# Mutating a minibinder against a Bradyrhizobium MaoC/PaaZ domain protein

The target is a MaoC/PaaZ C-terminal domain-containing protein from Bradyrhizobium.

Target sequence: MARSSQLVVVDDHTPSRALTVDDVVVGDAVEQRVSFNQEMRDAFRIVANDRAPVHDDERFSRDRGFGQPILQGLCVATRFSRLIGMYLPGEYAILEKVDLKFRRPSYLGQEIVFRVTVTRILRPMRVIKVELAAVTDLGEQLAGEAQCLMR

Starting minibinder: MRTFIQLAESQGRTYKVKVIVDDEKQEAEIITTDLNSGEVVDVVPFWRGKQSIDRAKVRKLAISVLKDLYGGEVTLLN

Here is the predicted structure of the unmutated complex.
């Protein structure tokens, strides 16, 4: 008998979970509110070596019609790696596929709610499919889906 | 490209669960059809990776998919 789905809200101090494919039901979700700061953007710039001026140069960004430099879309998306790998499906999940749509630019200091929701489970294959969303008061910044293999 | 067909009964209705495996692309798709109406009621594409799909796995997948869709017991017919 399948249990009711649950929404779990986490923060940067919440311990990770060791769920098996049998511990998860469709509709399970995890959510975290995150605001990116300069240090986080700097760390991503090091990892990606992404020096596009629309992300770093205030004058350039304003000339292109943005109010300030925009965050790299992939920088924003990194938080899904945390939610998937630590919480849902958690420590035993291997991320196999990600499809993303970057719907709106995001900025430092913006409060973004990241959510991962289980949409399908193929238990004989140990596959869990999830929906990805990053939302602000302006709407959906990122939308996507992912496929995880439970090892 | 390999195709498996599993017939099953759930909630008094008969379904065809077709599993299409593309070994070259490492992809698979599960298509469930209600045989009374002819309607496709579910389509689940997924990346198969290195996992093999054989007849035994197809039987398990058919049970899993129909339980997710309708609940209750699933009886395999072939």
């Amino acid at each position: 008998m399948a249990r009711s789905s649950q929404l779990v809200v986490v923060d940067d101090h919440t311990p990770s979970r060791a769920l098996t494919v049998d511990d998860v039901v469709v509709g399970d979700a995890v959510e975290q509110r995150v605001s990116f700061n300069q240090e986080m953007r700097d760390a991503f710039r090091i990892v990606a070596n992404d020096r596009a001026p629309v992300h770093d140069d205030e004058r350039f960004s304003r000339d292109r019609g943005f109010g300030q430099p925009i965050l790299q879309g992939l920088c924003v998306a990194t938080r899904f790696s945390r939610l998937i790998g630590m919480y849902l499906p958690g420590e035993y999940a291997i991320l196999e596929k990600v499809d993303l749509k970057f719907r709106r630019p995001s900025y430092l200091g913006q409060e973004i709610v990241f959510r991962v929701t289980v949409t399908r489970i193929l238990r004989p294959m140990r596959v869990i499919k999830v929906e990805l969303a990053a939302v602000t008061d302006l709407g959906e910044q990122l939308a996507g889906e992912a496929q995880c293999l439970m090892r | 490209m390999r195709t498996f067909i599993q017939l099953a009964e759930s909630q008094g209705r008969t379904y065809k669960v077709k599993v299409i495996v593309d070994d070259e692309k490492q992809e698979a798709e599960i298509i469930t059809t209600d045989l009374n109406s002819g309607e496709v009621v579910d389509v689940v594409p997924f990346w198969r990776g290195k996992q093999s799909i054989d007849r035994a796995k197809v039987r398990k997948l058919a049970i899993s998919v129909l339980k997710d869709l309708y609940g209750g017991e699933v009886t395999l017919l072939n």

Every structure and binding outcome here is a computed prediction, and none has been measured.

## Round 1: R55→Q

For the R55→Q variant, binding to the target probably stays about the same. Position 55 is in the binder's helix 1, and neither arginine nor glutamine makes a steady contact from there, which likely explains why the charge is dispensable. Elsewhere, binder I30 comes to rest against target L122, with no apparent benefit. The starting design remains the parent.

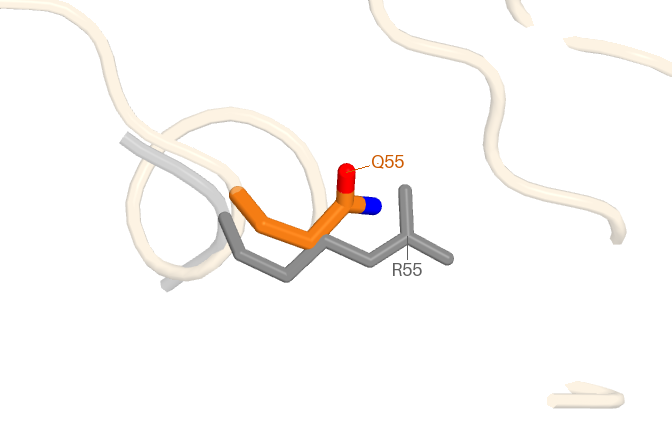
R55→Q, with no target residue near enough to draw; close-ups show the old side chain in gray, the new one in orange and target residues in blue. These views use one predicted model apiece and draw its polar contacts as dashes; the discussion ignores those that don't recur across predictions.

## Round 2: S64→D

After S64→D, the binder is predicted to hold the target far more loosely than the parent does. S64, in helix 1, lies against P124 in a helical stretch of the target. With aspartate there, the model cannot place the binder reliably, so there are no new contacts to read. A carboxylate is costly to pull out of water, and in this background it may not find a partner that repays the cost. The mutation is dropped.

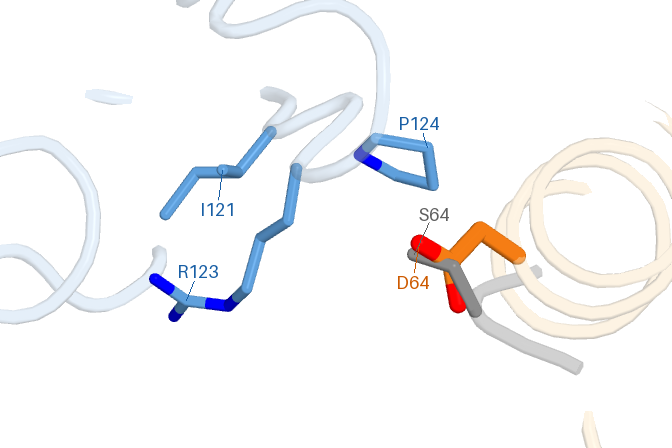
S64→D beside target I121, R123 and P124.

## Round 3: W47→Y/K57→M/S64→D

If W47→Y/K57→M/S64→D is made, binding is likely to be better. On binder strand 4, Y47 does what the tryptophan did, leaning on target E96 and making a backbone hydrogen bond to target Q147. In helix 1, M57 keeps the lysine's contacts with target P124 and M125, but offers these nonpolar residues an uncharged side chain.

D64 still touches P124 and now also lies against target R123, hydrogen bonding to its backbone and forming a salt bridge with its side chain. Binder D68 pairs with the same arginine. Since aspartate alone fared badly in round 2, its value seems to depend on one or both of the accompanying mutations, though their shares can't be separated. All three carry forward as the new parent.

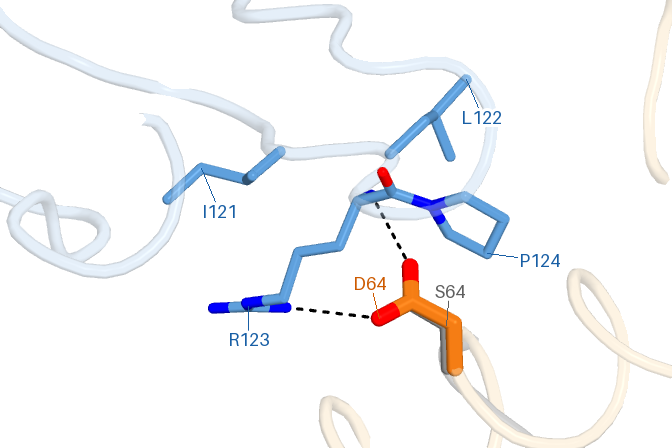
S64→D with target I121, L122, R123 and P124.

## Round 4: P45→D

The predicted effect of P45→D on binding, judged against the parent, is neutral. P45, on strand 4, makes a backbone hydrogen bond to target K129. Aspartate keeps it and adds a salt bridge to that lysine, while binder D64 loses its close packing with target R123. An ion pair exposed to water often earns little, which may be the case here. The parent keeps its proline.

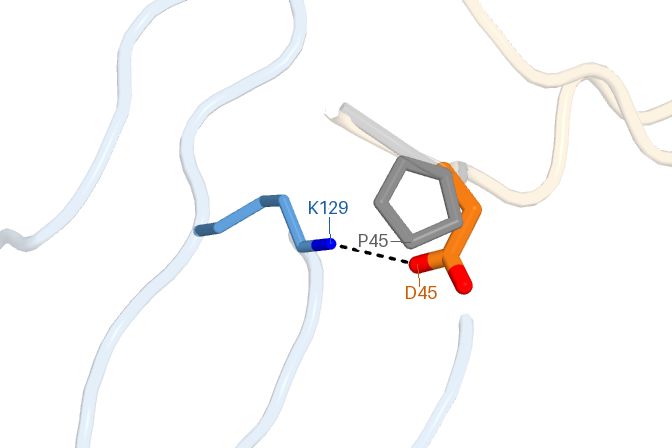
P45→D next to target K129.

## Round 5: V44→A/P45→A/F46→D

For V44→A/P45→A/F46→D, binding probably deteriorates sharply. In the parent, these strand 4 residues cover a good part of the site: V44 meets target R120 and L122, P45 bonds to target K129, and F46 sits against target L122 and M125. The variant has no trustworthy docked structure. Trimming the valine and putting a charge where an aromatic ring met nonpolar side chains are both plausible causes, but no single mutation is isolated. None is kept.

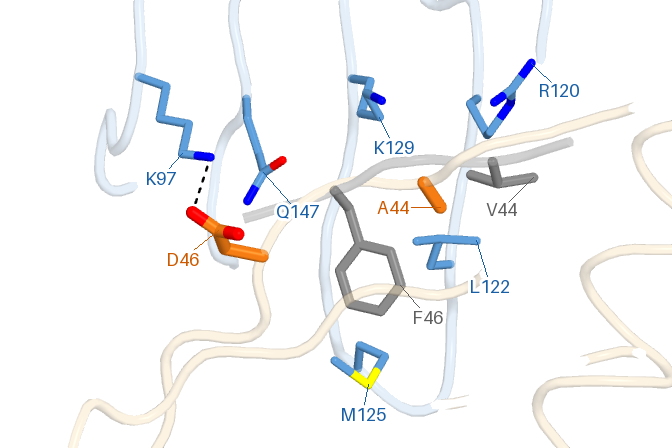
F46→D and V44→A among target K97, R120, L122, M125, K129 and Q147.

## Round 6: V44→I/Q51→L/D68→K

After V44→I/Q51→L/D68→K, the modelled grip on the target is much looser than the parent's. I44 keeps the valine's contacts with target R120 and L122. In the binder's loop, L51 still touches target M125 and reaches target L149, but it cannot make the glutamine's hydrogen bond to the M125 backbone.

In helix 1, K68 gives up the salt bridge to target R123 and only grazes target V26. Binder D64 also loses its packing and ion pair with R123, while binder Y47 gains contact with target K97. The added packing apparently fails to make up for the lost polar interactions, and the parent stays.

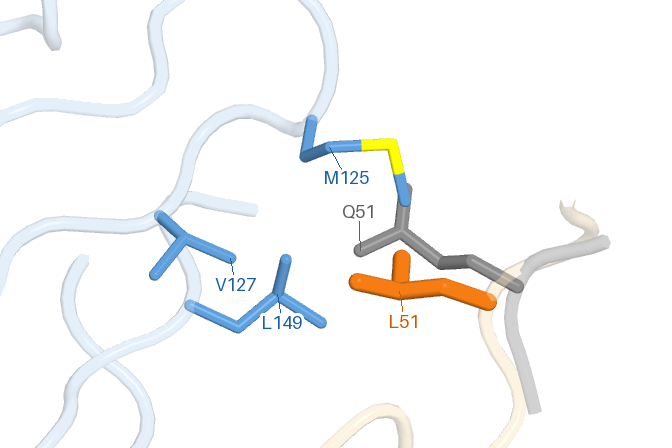
Q51→L with target M125, V127 and L149.

## Round 7: Y47→A/K60→I/D64→E

With Y47→A/K60→I/D64→E, binding is likely to be far poorer. A47 keeps the backbone hydrogen bond to target Q147 but no longer reaches target E96. In helix 1, I60 touches target P124 as the lysine did. E64 touches P124 too, but despite having the same charge as aspartate it reproduces none of the interactions with target R123, and binder D68 lets go of that arginine as well. The extra methylene may misplace the carboxylate. With losses at separate parts of the site, the blame can't be assigned, and the set is discarded.

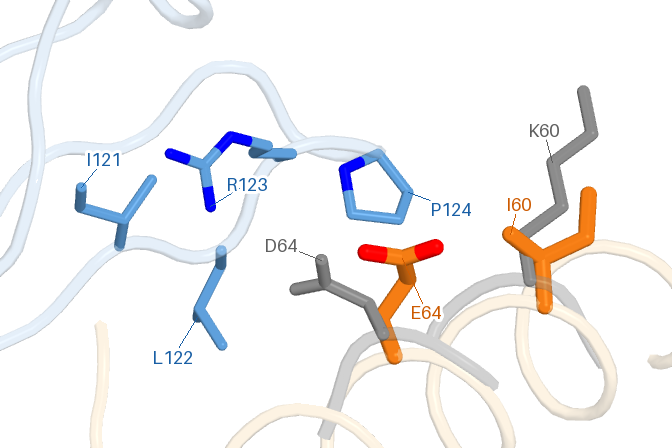
D64→E and K60→I near target I121, L122, R123 and P124.

## Round 8: K16→E/K60→L/D64→S

Judged against the parent, K16→E/K60→L/D64→S has a roughly neutral predicted effect. Position 16, on binder strand 2, has no steady target contact with either charge. L60 takes over the lysine's contact with target P124. S64 also touches P124, but the interactions with target R123 disappear, including the salt bridge from binder D68.

So a design can give up the R123 contacts and still draw level. Either they are worth little or another mutation here compensates. The comparison also makes Y47→A a stronger suspect for round 7. The parent is unchanged.

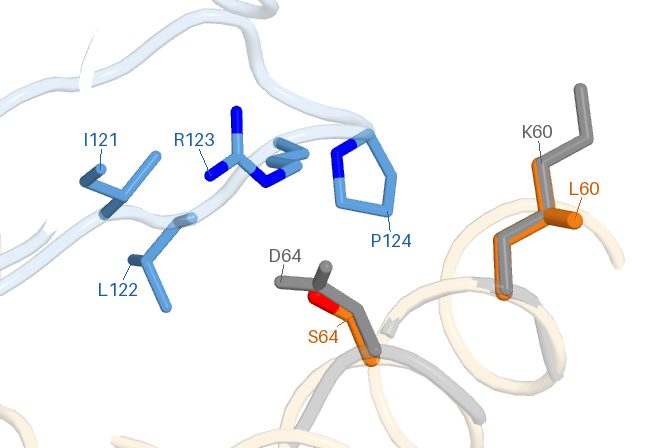
D64→S and K60→L near target I121, L122, R123 and P124.

## Round 9: D42→E/Q51→F/M57→I

The D42→E/Q51→F/M57→I variant probably binds much worse. In the parent, D42 on strand 4 forms a salt bridge with target R120, Q51 hydrogen bonds to the backbone of target M125, and M57 lies over target P124 and M125. No reliable complex emerges for the variant. Phenylalanine cannot supply the glutamine's hydrogen bond, glutamate changes the reach of the acid, and isoleucine branches close to the helix backbone. Any of these could matter, and all are left behind.

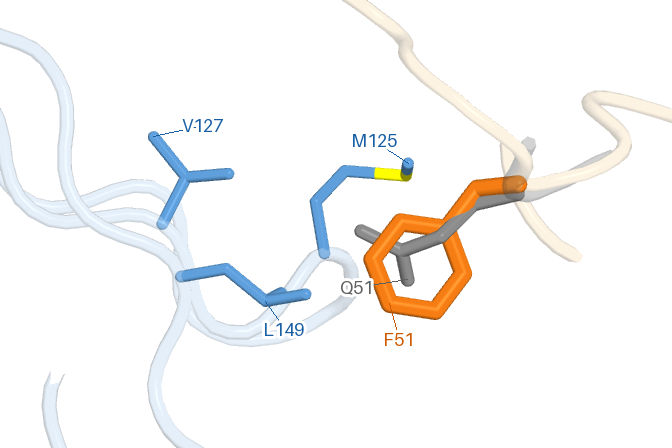
Q51→F beside target M125, V127 and L149.

## Round 10: F46→M

After F46→M, the binder is expected to hold on far more loosely than the parent. Methionine touches the same target residues as phenylalanine, L122 and M125, so the contacts alone don't explain the drop. My inference is that a broad, rigid ring fills this spot better than a thin, flexible chain, and that being hydrophobic is not enough. F46 stays.

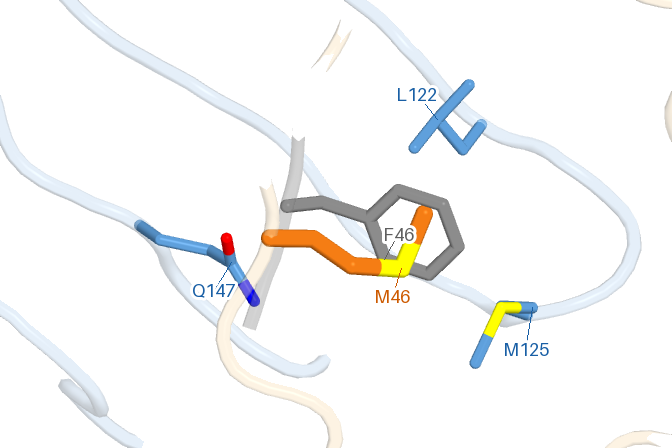
F46→M with target L122, M125 and Q147.

## Round 11: M57→F

If M57→F is made, binding is likely to be much poorer. M57 lies against target P124 and M125, and with phenylalanine the binder's placement becomes uncertain. Lysine and methionine, both unbranched and flexible, have each fitted here, so the ring may be too wide or stiff for the space. The parent keeps methionine.

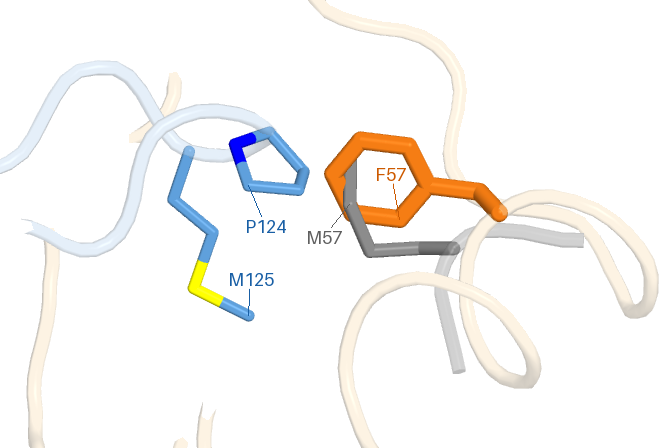
M57→F by target P124 and M125.

## Round 12: I53→D

The computed effect of I53→D is a large reduction in binding relative to the parent. I53 sits in the binder's loop and, along with F46, Q51, M57 and L61, surrounds target M125. The aspartate variant yields no dependable bound arrangement. It probably removes part of the methionine's nonpolar cradle and leaves a charge with nothing to pair with. The isoleucine is retained.

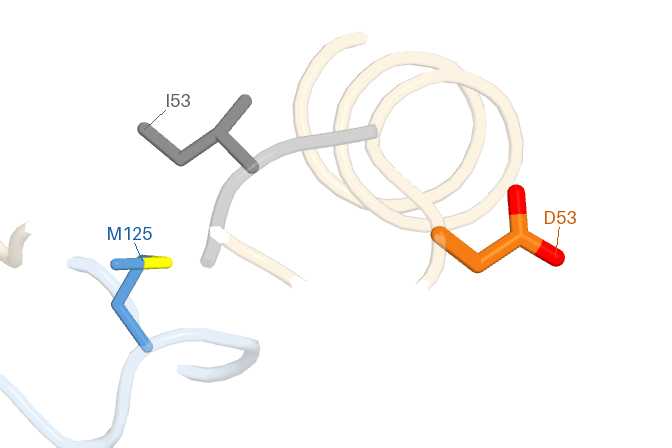
I53→D near target M125, with the variant laid onto the parent's pose.

## Round 13: Y47→N

For Y47→N, binding probably deteriorates a great deal. Asparagine preserves the backbone hydrogen bond to target Q147 but loses the contact with target E96, just as alanine did in round 7. This time the mutation is on its own, which suggests that the backbone bond is insufficient and that a large side chain, such as tyrosine or the original tryptophan, is needed to reach E96. Y47 stays.

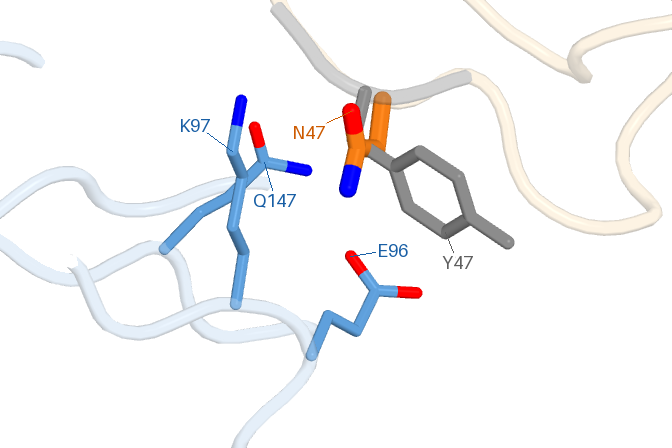
Y47→N with target E96, K97 and Q147.

## Round 14: F46→A

After F46→A, the predicted hold on the target is far weaker than the parent's. Alanine only brushes target L122, M125 and Q147, and binder M57 loses its contact with M125 too. Together with round 10, this suggests that the ring both fills space and helps seat M125 against the rest of the binder. The mutation is not carried forward.

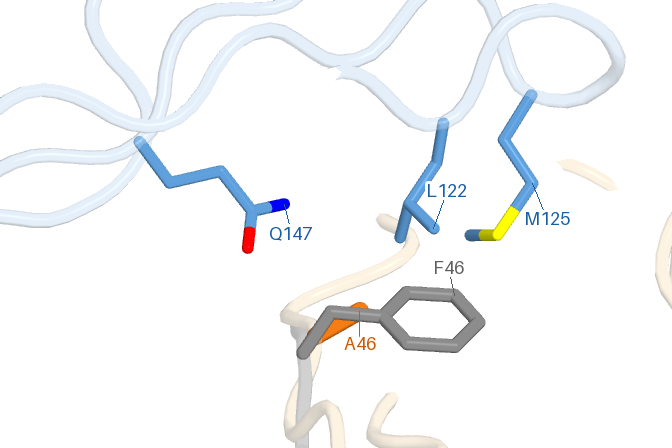
F46→A with target L122, M125 and Q147.

## Round 15: M57→I/D64→L/D68→W

With M57→I/D64→L/D68→W, binding is likely to be much worse. All three lie in helix 1, where the parent's M57 covers target P124 and M125 and its aspartates pair with target R123. The model finds no convincing way to dock the variant. Bulky nonpolar groups cannot replace those ion pairs and may crowd the arginine. M57→I was also part of round 9, so it is a suspect too, though it is untested alone. The parent stands.

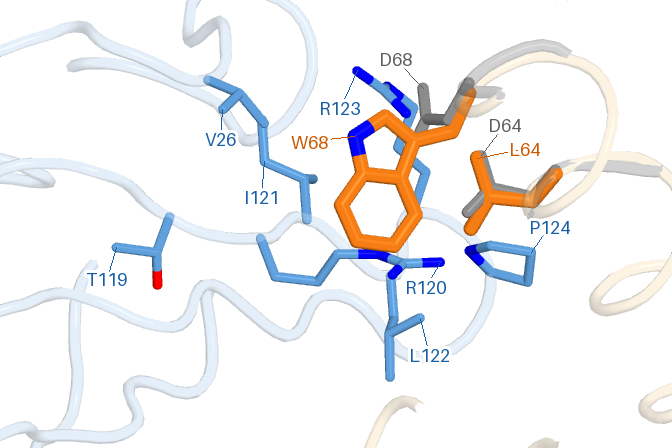
D64→L and D68→W near target V26, R120, R123 and P124, with the variant laid onto the parent's pose.

## Round 16: V44→I/Q51→V/D68→I

Against the parent, V44→I/Q51→V/D68→I brings a steep predicted reduction in binding. The variant can't be positioned with any certainty. It enlarges the side chain facing target R120 and L122, removes the amide that bonds to the backbone of target M125, and takes an acid away from target R123. These are the positions changed in round 6, with a similar result, but again their effects can't be separated. Nothing is kept.

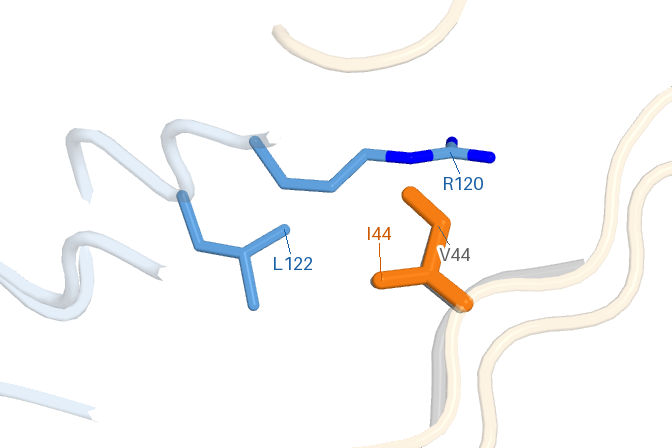
V44→I beside target R120 and L122.

## Round 17: K60→L

For K60→L, binding to the target probably improves. Both side chains rest against target P124, and no other contact changes. Leucine plausibly gives the proline ring a better nonpolar partner, and it also removes a positive charge from the neighborhood of target R123.

This helps with round 8, where the leucine's gain may have offset the loss of the R123 interactions. The K60→L variant becomes the parent.

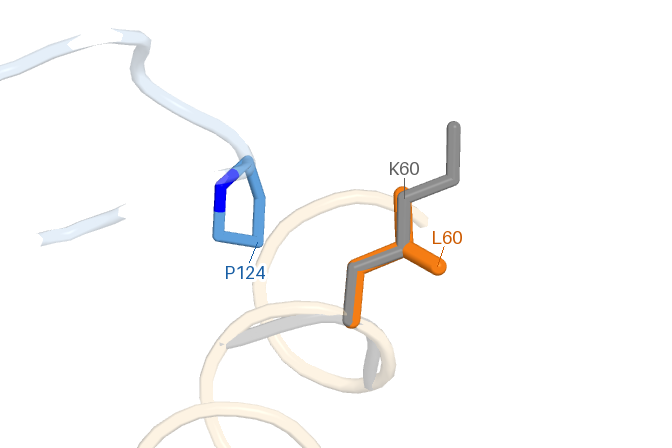
K60→L against target P124.

## Round 18: L60→Q

After L60→Q, the binder is predicted to hold on much more loosely than the parent. Glutamine still touches target P124, and binder L61 gains contact with target L122, but binder D64 loses its hydrogen bond, packing and salt bridge with target R123. A polar amide may suit the proline less well than leucine or even lysine's long hydrocarbon stem, and the lost contacts hint that the helix sits differently. L60 stays.

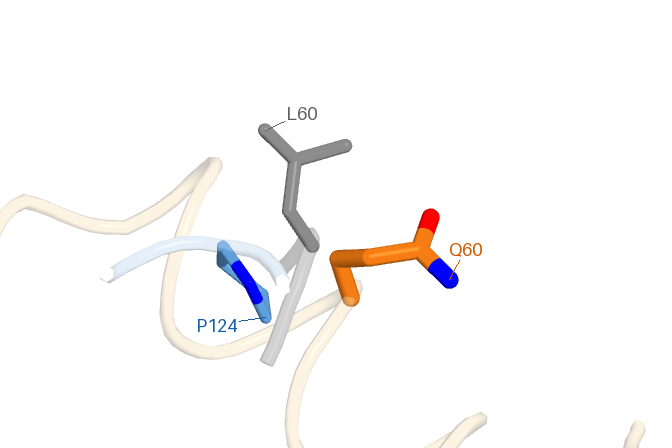
L60→Q against target P124.

## The resulting design

The best design overall comes from round 17 and carries W47→Y/K57→M/K60→L/S64→D. It is predicted to bind far better than the starting design, with a confidently modelled interface.

Final sequence: MRTFIQLAESQGRTYKVKVIVDDEKQEAEIITTDLNSGEVVDVVPFYRGKQSIDRAMVRLLAIDVLKDLYGGEVTLLN

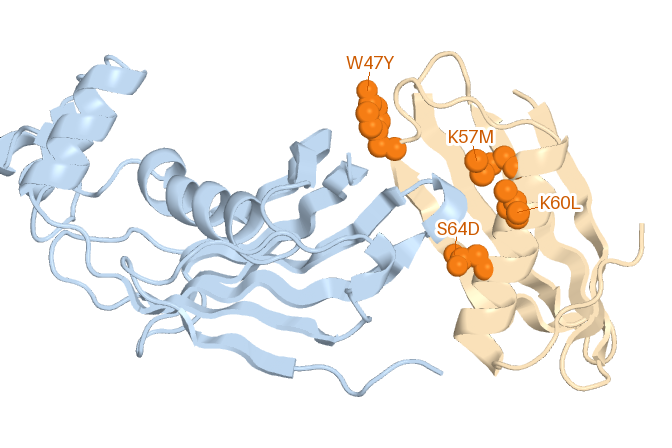
The whole final complex, with the target in pale blue, the binder in pale orange and the side chains that differ from the start as orange spheres.

## What this target wants from a binder

The predictions favor a close nonpolar fit around target L122, P124 and M125. On the binder, that means the aromatic ring of F46, hydrophobic I53, slender M57, and leucines at 60 and 61, with I30 and V44 covering L122. Position 47 does best with a large aromatic that reaches target E96, while backbone hydrogen bonds from binder 45 and 47 tie strand 4 to target K129 and Q147.

Around that core, the favored design pairs binder D42 with target R120, binder Q51 with the backbone of target M125, and binder D64 and D68 with target R123. The evidence here is softer, since 42, 51 and 68 change only in combinations and D64 depends on its background.

The predictions argue against shrinking 46 or 47, swapping the ring at 46 for a flexible chain, or putting a ring at 57, an acid at 53 or glutamine at 60. They show no gain from a salt bridge to target K129, or from the combinations that replace polar partners of the target with hydrophobic bulk.